# Nanobody substitutions against a DUF1902 protein

The surface covered by this nanobody was a helix and the neighbouring exposed strand edge of a DUF1902 domain-containing protein from Methylobacteriaceae. All structures and binding outcomes here were computed, not measured.

Target: MSHPITVRCGWDQAAGLYVVRDSEVPGLVGEAPTMQDLMCRLPGLIRDRLGLAPDAAIDVFIERVAR

Starting nanobody: QVQLVESGGGLVQAGDSLRLSCAASGRTDSIFAMAWFRQAPGKEREFVAAIFWGLNVRYYADSVRGRFTISKDNAKNTVNLRMNSLKSEDTAIYYCAAFLSSDSSFDSLSGGVDYWGQGTQVTVSS

Predicted complex (target, then binder):
């Protein structure tokens, strides 16, 4: 059973990137030019920070994603 | 090309459960994620849940936390959305979406969808 993980993402206008603004995962940072790319990167970043197996199942609650 | 067909919508009462299904056909070997979006009358289409096939991760909008579960049928190219504890605010047309590996840039999750289904109506009465 995986615990839900909340990640708050937003658009950084100055950088032209979607970024992690806050999360339950200590020290989690991430950015990508598209939200799809960010969502592809996040699982590995989360697993690394939490010391999980590379393929451990995770559920992520995404708070508000800007257009 | 990819075709997506939703099923399972209907009229139910608050507190009920429903199970939506989305069957993908055609050139499905390039699909790396499938998702559900919904659109209520007078509102913009919003993200509900996504499952990334190769990354063993599921994403959910906060509004469905603890009530909806997205899953993939291992034997088929079918993605399901189990909706428990339905509320009147869940009333919407629910759309299946597929993401292919692509170089498309998008400003939001809905902007990056490569294929949409036709939608299935879910109506929750009190």

Numbering runs sequentially along each chain, not by an antibody scheme, and residues belong to the binder unless marked as the target's. Initially, CDR2 and the adjoining framework paired backbone to backbone with target I58, V60 and I62, while F32, F52 and Y59 leaned on the helix. Each candidate was built on and compared with the working design, the best one so far.

## L55V + S104Y

L55 in CDR2 lay against target C40 and made a backbone hydrogen bond to target R47, while S104 in CDR3 had no stable partner. The pair was expected to hurt. V55 kept the bond, but the shorter side chain apparently could not reach the cysteine, and Y104 added no contact.

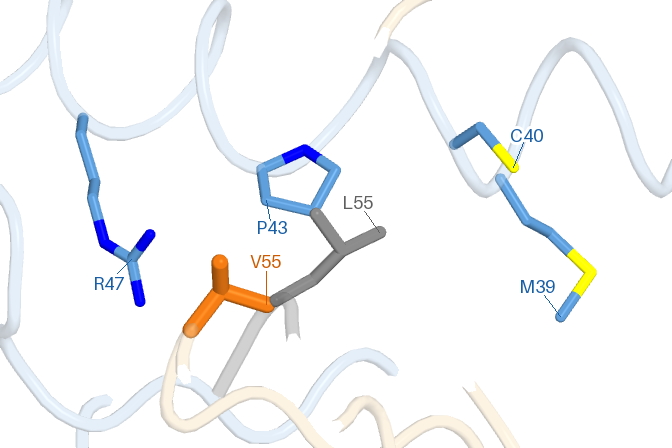
L55V near target M39, C40, P43 and R47, with the old side chain gray, the new one orange and target residues blue. In every panel, a dashed line is a polar contact in that particular model; the discussion ignores those that don't recur across predictions.

## F32S + Y59H

F32 in CDR1 touched target C40. Y59 in CDR2 nestled among target M39, V60 and I62, hydrogen-bonding to the methionine's backbone. This candidate was predicted to be severely damaging and could not be placed reliably. Shrinking both aromatics probably removed important nonpolar packing.

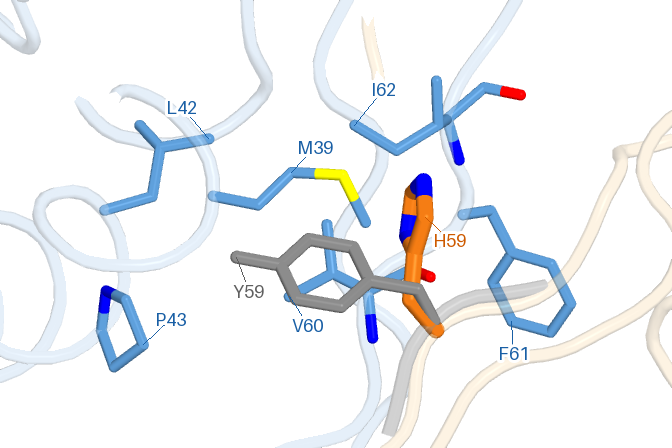
Y59H, overlaid on the earlier pose, near target M39, V60 and I62.

## D103E + F106G

In CDR3, D103 had no lasting contact and F106 only grazed target Q36. The substitutions were predicted to be advantageous and entered the working design. E103 remained unengaged and G106 just brushed target T34, so the contacts did not explain the gain.

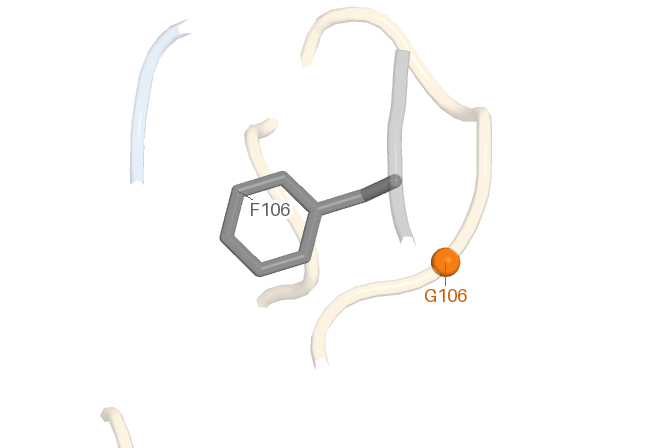
F106G, with the old binder overlaid on the new pose and no target residue close enough to draw.

## F32W + R58H + F99L

F32 rested on target C40, and F99 in CDR3 on target Q36. R58 in CDR2 paired with the strand and formed a salt bridge with target D59. By the model, this candidate was much less likely to bind. W32 kept its contact and H58 the strand pairing, but the bridge became a hydrogen bond and L99 disengaged. Either loss could have mattered.

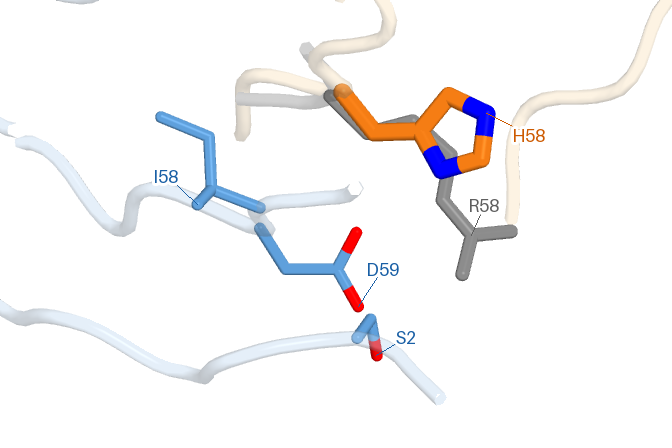
R58H beside target S2, I58 and D59.

## F32P + R58Y

These substitutions replaced the ring on target C40 and the arginine bridging to target D59. They were expected to hurt badly. P32 lost contact and Y58 retained only its backbone bonds, suggesting that strand pairing needed support from side chains.

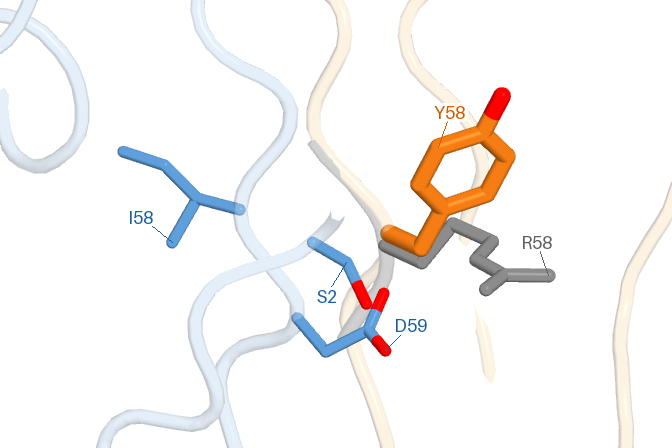
R58Y beside target S2, I58 and D59.

## L55E + N56P + S104G

L55 touched target C40 and R47. Its CDR2 neighbour N56 lay on target A57 and hydrogen-bonded to target R47, D55 and I58, while S104 was free. The combination was expected to help and was carried forward.

E55 formed a salt bridge with target R47, a plausible source of the gain, though not tested alone. P56 preserved the contacts with target A57 and I58 and may have stiffened the loop. G104 skimmed the surface, and S102 now reached target C40.

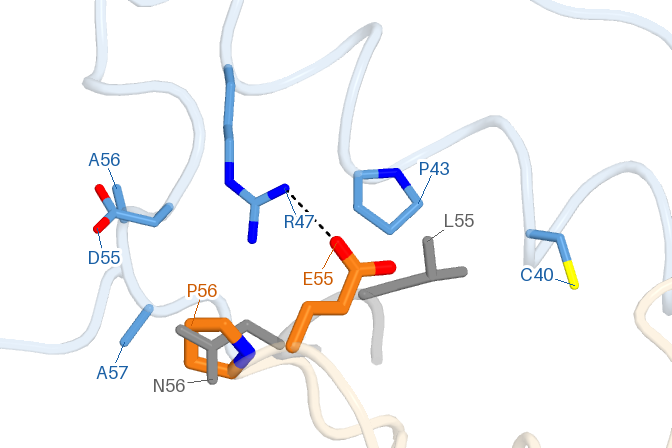
N56P and L55E near target C40, R47, D55 and A57.

## A33M + S102L

A33 in CDR1 had no regular contact, and S102 in CDR3 touched target C40. The model made this candidate more likely to bind, and it became the working design. M33 reached target M39, while L102 covered target D37 and C40 and made a backbone hydrogen bond to target T34. The larger nonpolar side chains probably filled space along the helix.

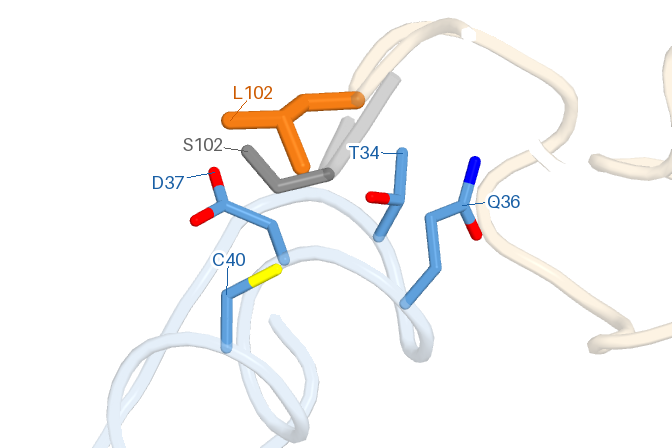
S102L near target T34, Q36, D37 and C40, with the old binder overlaid on the new pose.

## F52V + V57Y

In CDR2, F52 covered target M39 and C40, and V57 sat on target P43. The pair was predicted to be very damaging. Y57 added contacts with target R47 and I58, but V52 scarcely reached the helix and E55 lost its salt bridge. Those losses likely outweighed the additions.

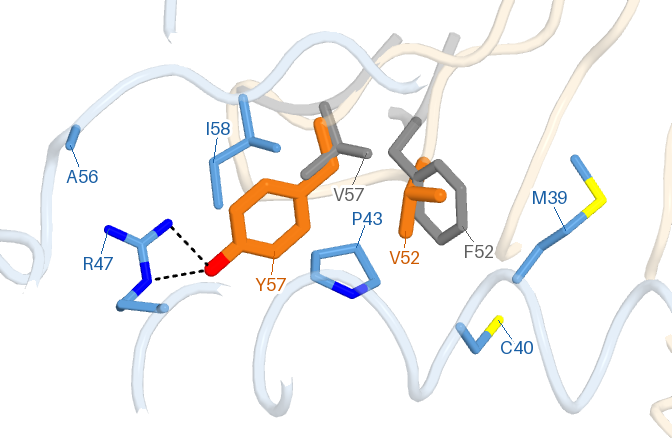
V57Y and F52V near target M39, C40, P43, R47 and I58.

## Y59F + L102V + G104D

Y59 hydrogen-bonded to target M39 and L102 to target T34, while G104 grazed target T34 and Q36. This candidate was less likely to bind, by the model. F59 gained packing against target P43, but both hydrogen bonds disappeared, which may explain the decline. D104 found no partner.

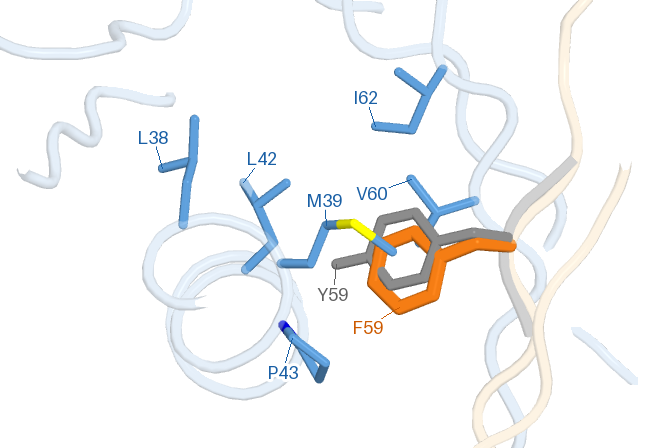
Y59F among target M39, P43, V60 and I62.

## V57L + S108D

V57 rested on target P43, and the backbone of S108 in CDR3 bonded to target Y18. The substitutions were expected to hurt. Both contacts survived and L57 reached target I58, but L102 left target C40 and D62 stopped packing against target E63. Extra bulk may have shifted the fit.

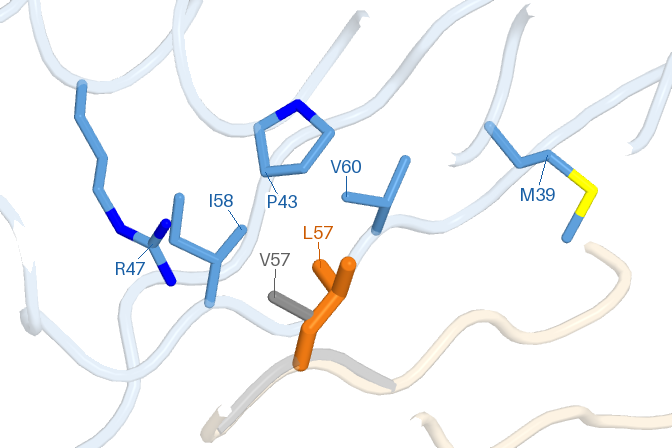
V57L near target P43, I58 and V60.

## P56H + V57F

P56 met target A57 and I58, and V57 met target P43. The modelled candidate was far less likely to bind. H56 added target D55 and F57 added target I46, I58 and V60, while R58 lost packing against target D59. The contacts hardly explained such a drop, although every enlargement of position 57 had accompanied a decline.

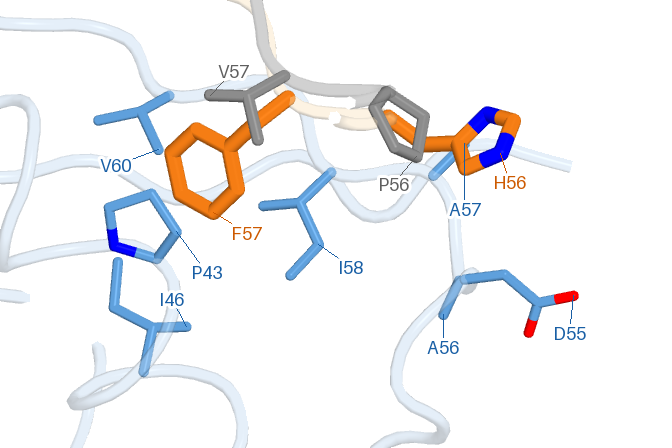
P56H and V57F near target P43, I46, D55, A57, I58 and V60.

## G104F + L109V

G104 lightly touched the helix's start, while L109 in CDR3 lay across target M35, Q36 and M39. The pair was predicted to be damaging. F104 made no stable contact and V109 met only target D37, so losing leucine's reach was a likely cause.

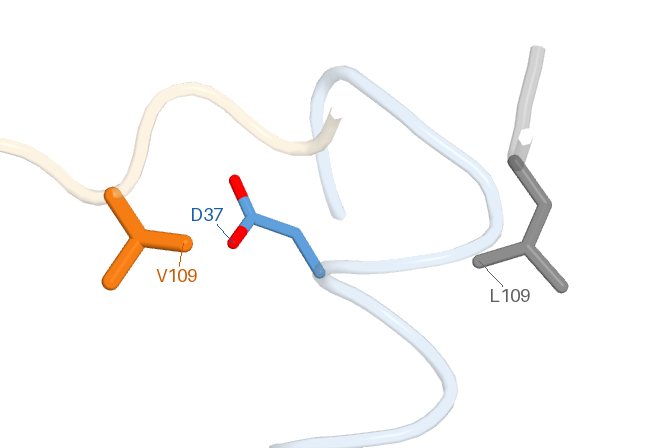
L109V beside target D37, with the old binder overlaid on the new pose.

## L102I + D107S

L102 contacted target T34, D37 and C40, and the backbone of D107 in CDR3 bonded to target Y18. The substitutions were predicted to be tolerated, but without a gain they were not kept. I102 traded target C40 for a backbone bond to target Q36, while S107 and S101 lost their hydrogen bonds. These changes may have roughly cancelled.

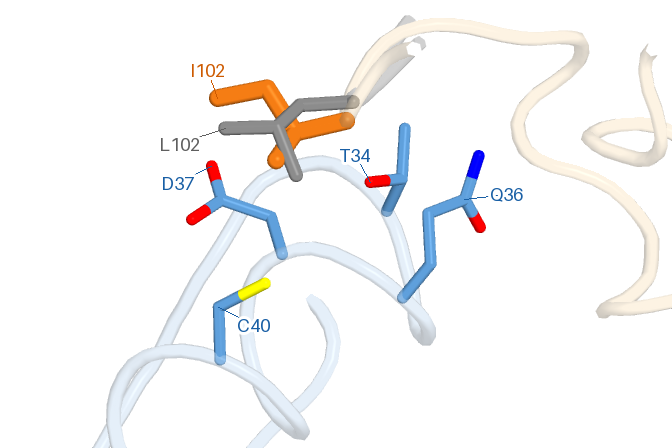
L102I near target T34, Q36, D37 and C40.

## R58M + L102P + S108A

R58 bridged to target D59, L102 covered target D37 and C40, and S108 bonded to target Y18. Together the replacements were expected to hurt. P102 kept leucine's contacts, A108 moved to target Q36, and D107 gained a salt bridge with target R64. However, neutral M58 lost its bridge, as had the other replacements there, a plausible shared cause.

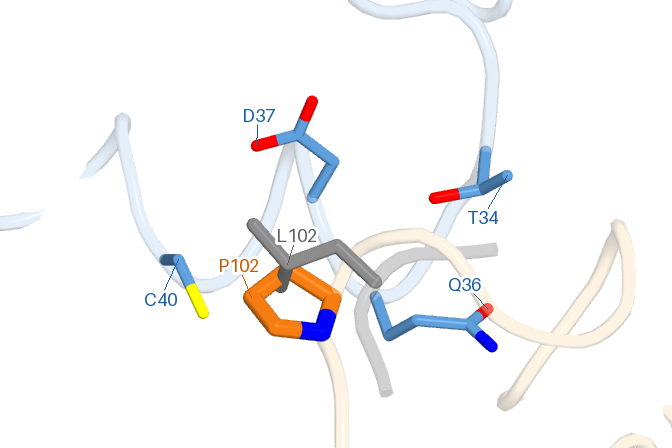
L102P near target T34, Q36, D37 and C40.

## F52R + Y59F

F52 lay on target M39 and C40, and Y59 bonded to that methionine's backbone. This candidate was about as likely to bind in the model, so the working design stayed. R52 touched target C40 and hydrogen-bonded to its backbone, while F59 reached target P43. These contacts perhaps offset the missing tyrosine hydroxyl.

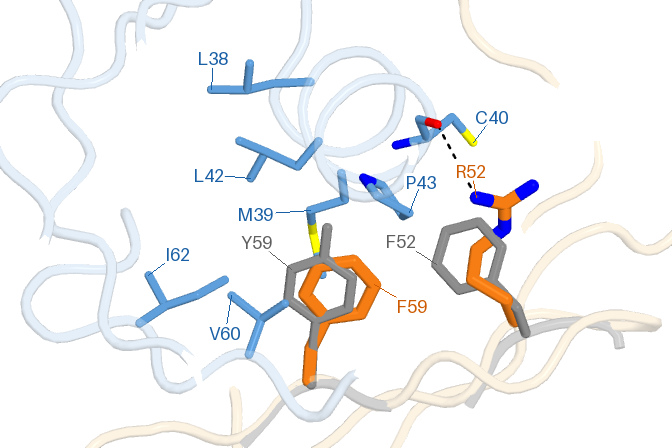
Y59F and F52R near target M39, C40, P43, V60 and I62.

## Y59F + L102S

Y59 bonded to target M39, and L102 engaged target T34, D37 and C40. The pair was predicted to be damaging. F59 again exchanged its hydrogen bond for contact with target P43, and S102 retained only target C40. Reduced coverage of the helix probably contributed.

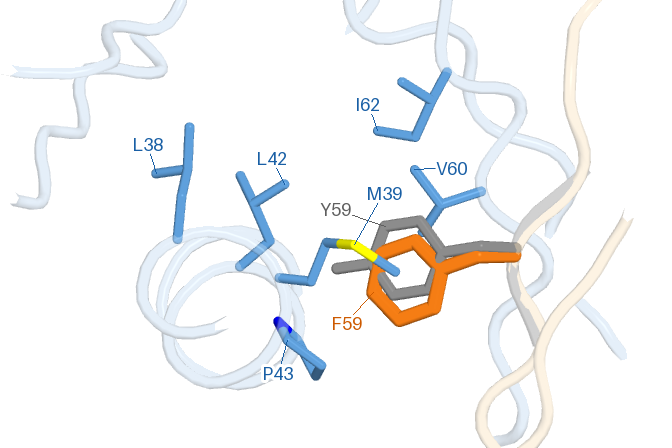
Y59F among target L38, M39, L42, P43, V60 and I62.

## P56S + Y59R

P56 sat against target A57 and I58, and Y59 among target M39, V60 and I62. These substitutions were expected to hurt greatly, and no dependable binding arrangement emerged. Placing a charge in that nonpolar patch was a likely problem, though a looser loop could also have contributed.

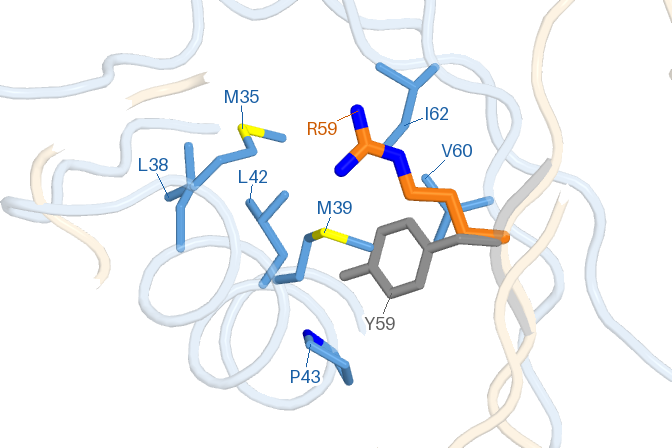
Y59R, overlaid on the earlier pose, near target M39, L42, V60 and I62.

## F32I + G106S

F32 lay against target Q36 and C40, while G106 brushed target Y18. By the model, the candidate was less likely to bind. I32 disengaged, S106 made only glancing contacts, and S101 lost its bond to target Q36. Isoleucine probably lacked the ring's reach.

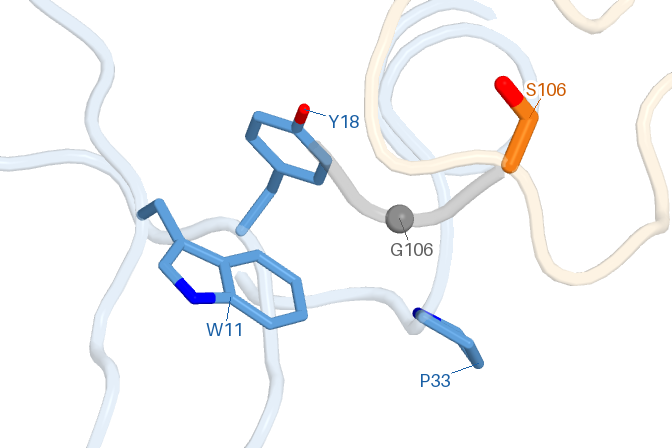
G106S near target W11, Y18 and P33.

## What the predictions favored

The best design came from the A33M + S102L candidate and carried A33M + L55E + N56P + S102L + D103E + S104G + F106G. It was predicted to be far more likely to bind than the start, with a confidently modelled interface.

Final nanobody: QVQLVESGGGLVQAGDSLRLSCAASGRTDSIFMMAWFRQAPGKEREFVAAIFWGEPVRYYADSVRGRFTISKDNAKNTVNLRMNSLKSEDTAIYYCAAFLSLEGSGDSLSGGVDYWGQGTQVTVSS

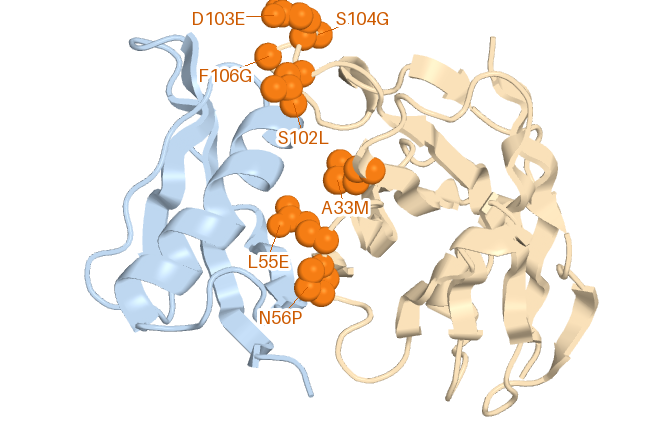
The final complex, with the target pale blue, the binder pale orange and side chains differing from the start as orange spheres.

Because substitutions always came in groups, individual preferences remained inferences. The predictions favored backbone pairing with the target strand through P56, R58, Y60 and D62, supported by complementary charges: R58 opposite target D59, and E55 opposite target R47.

Along the helix, they favored substantial nonpolar side chains (F32, M33, F52, F99, L102 and L109), with Y59 between helix and strand. Isoleucine at 102 was tolerated alongside D107S, and arginine at 52 alongside Y59F. The changes to avoid were enlarging V57, removing the charge at 58, putting histidine or arginine at 59, replacing F32, and shortening the side chains at 52, 102 or 109.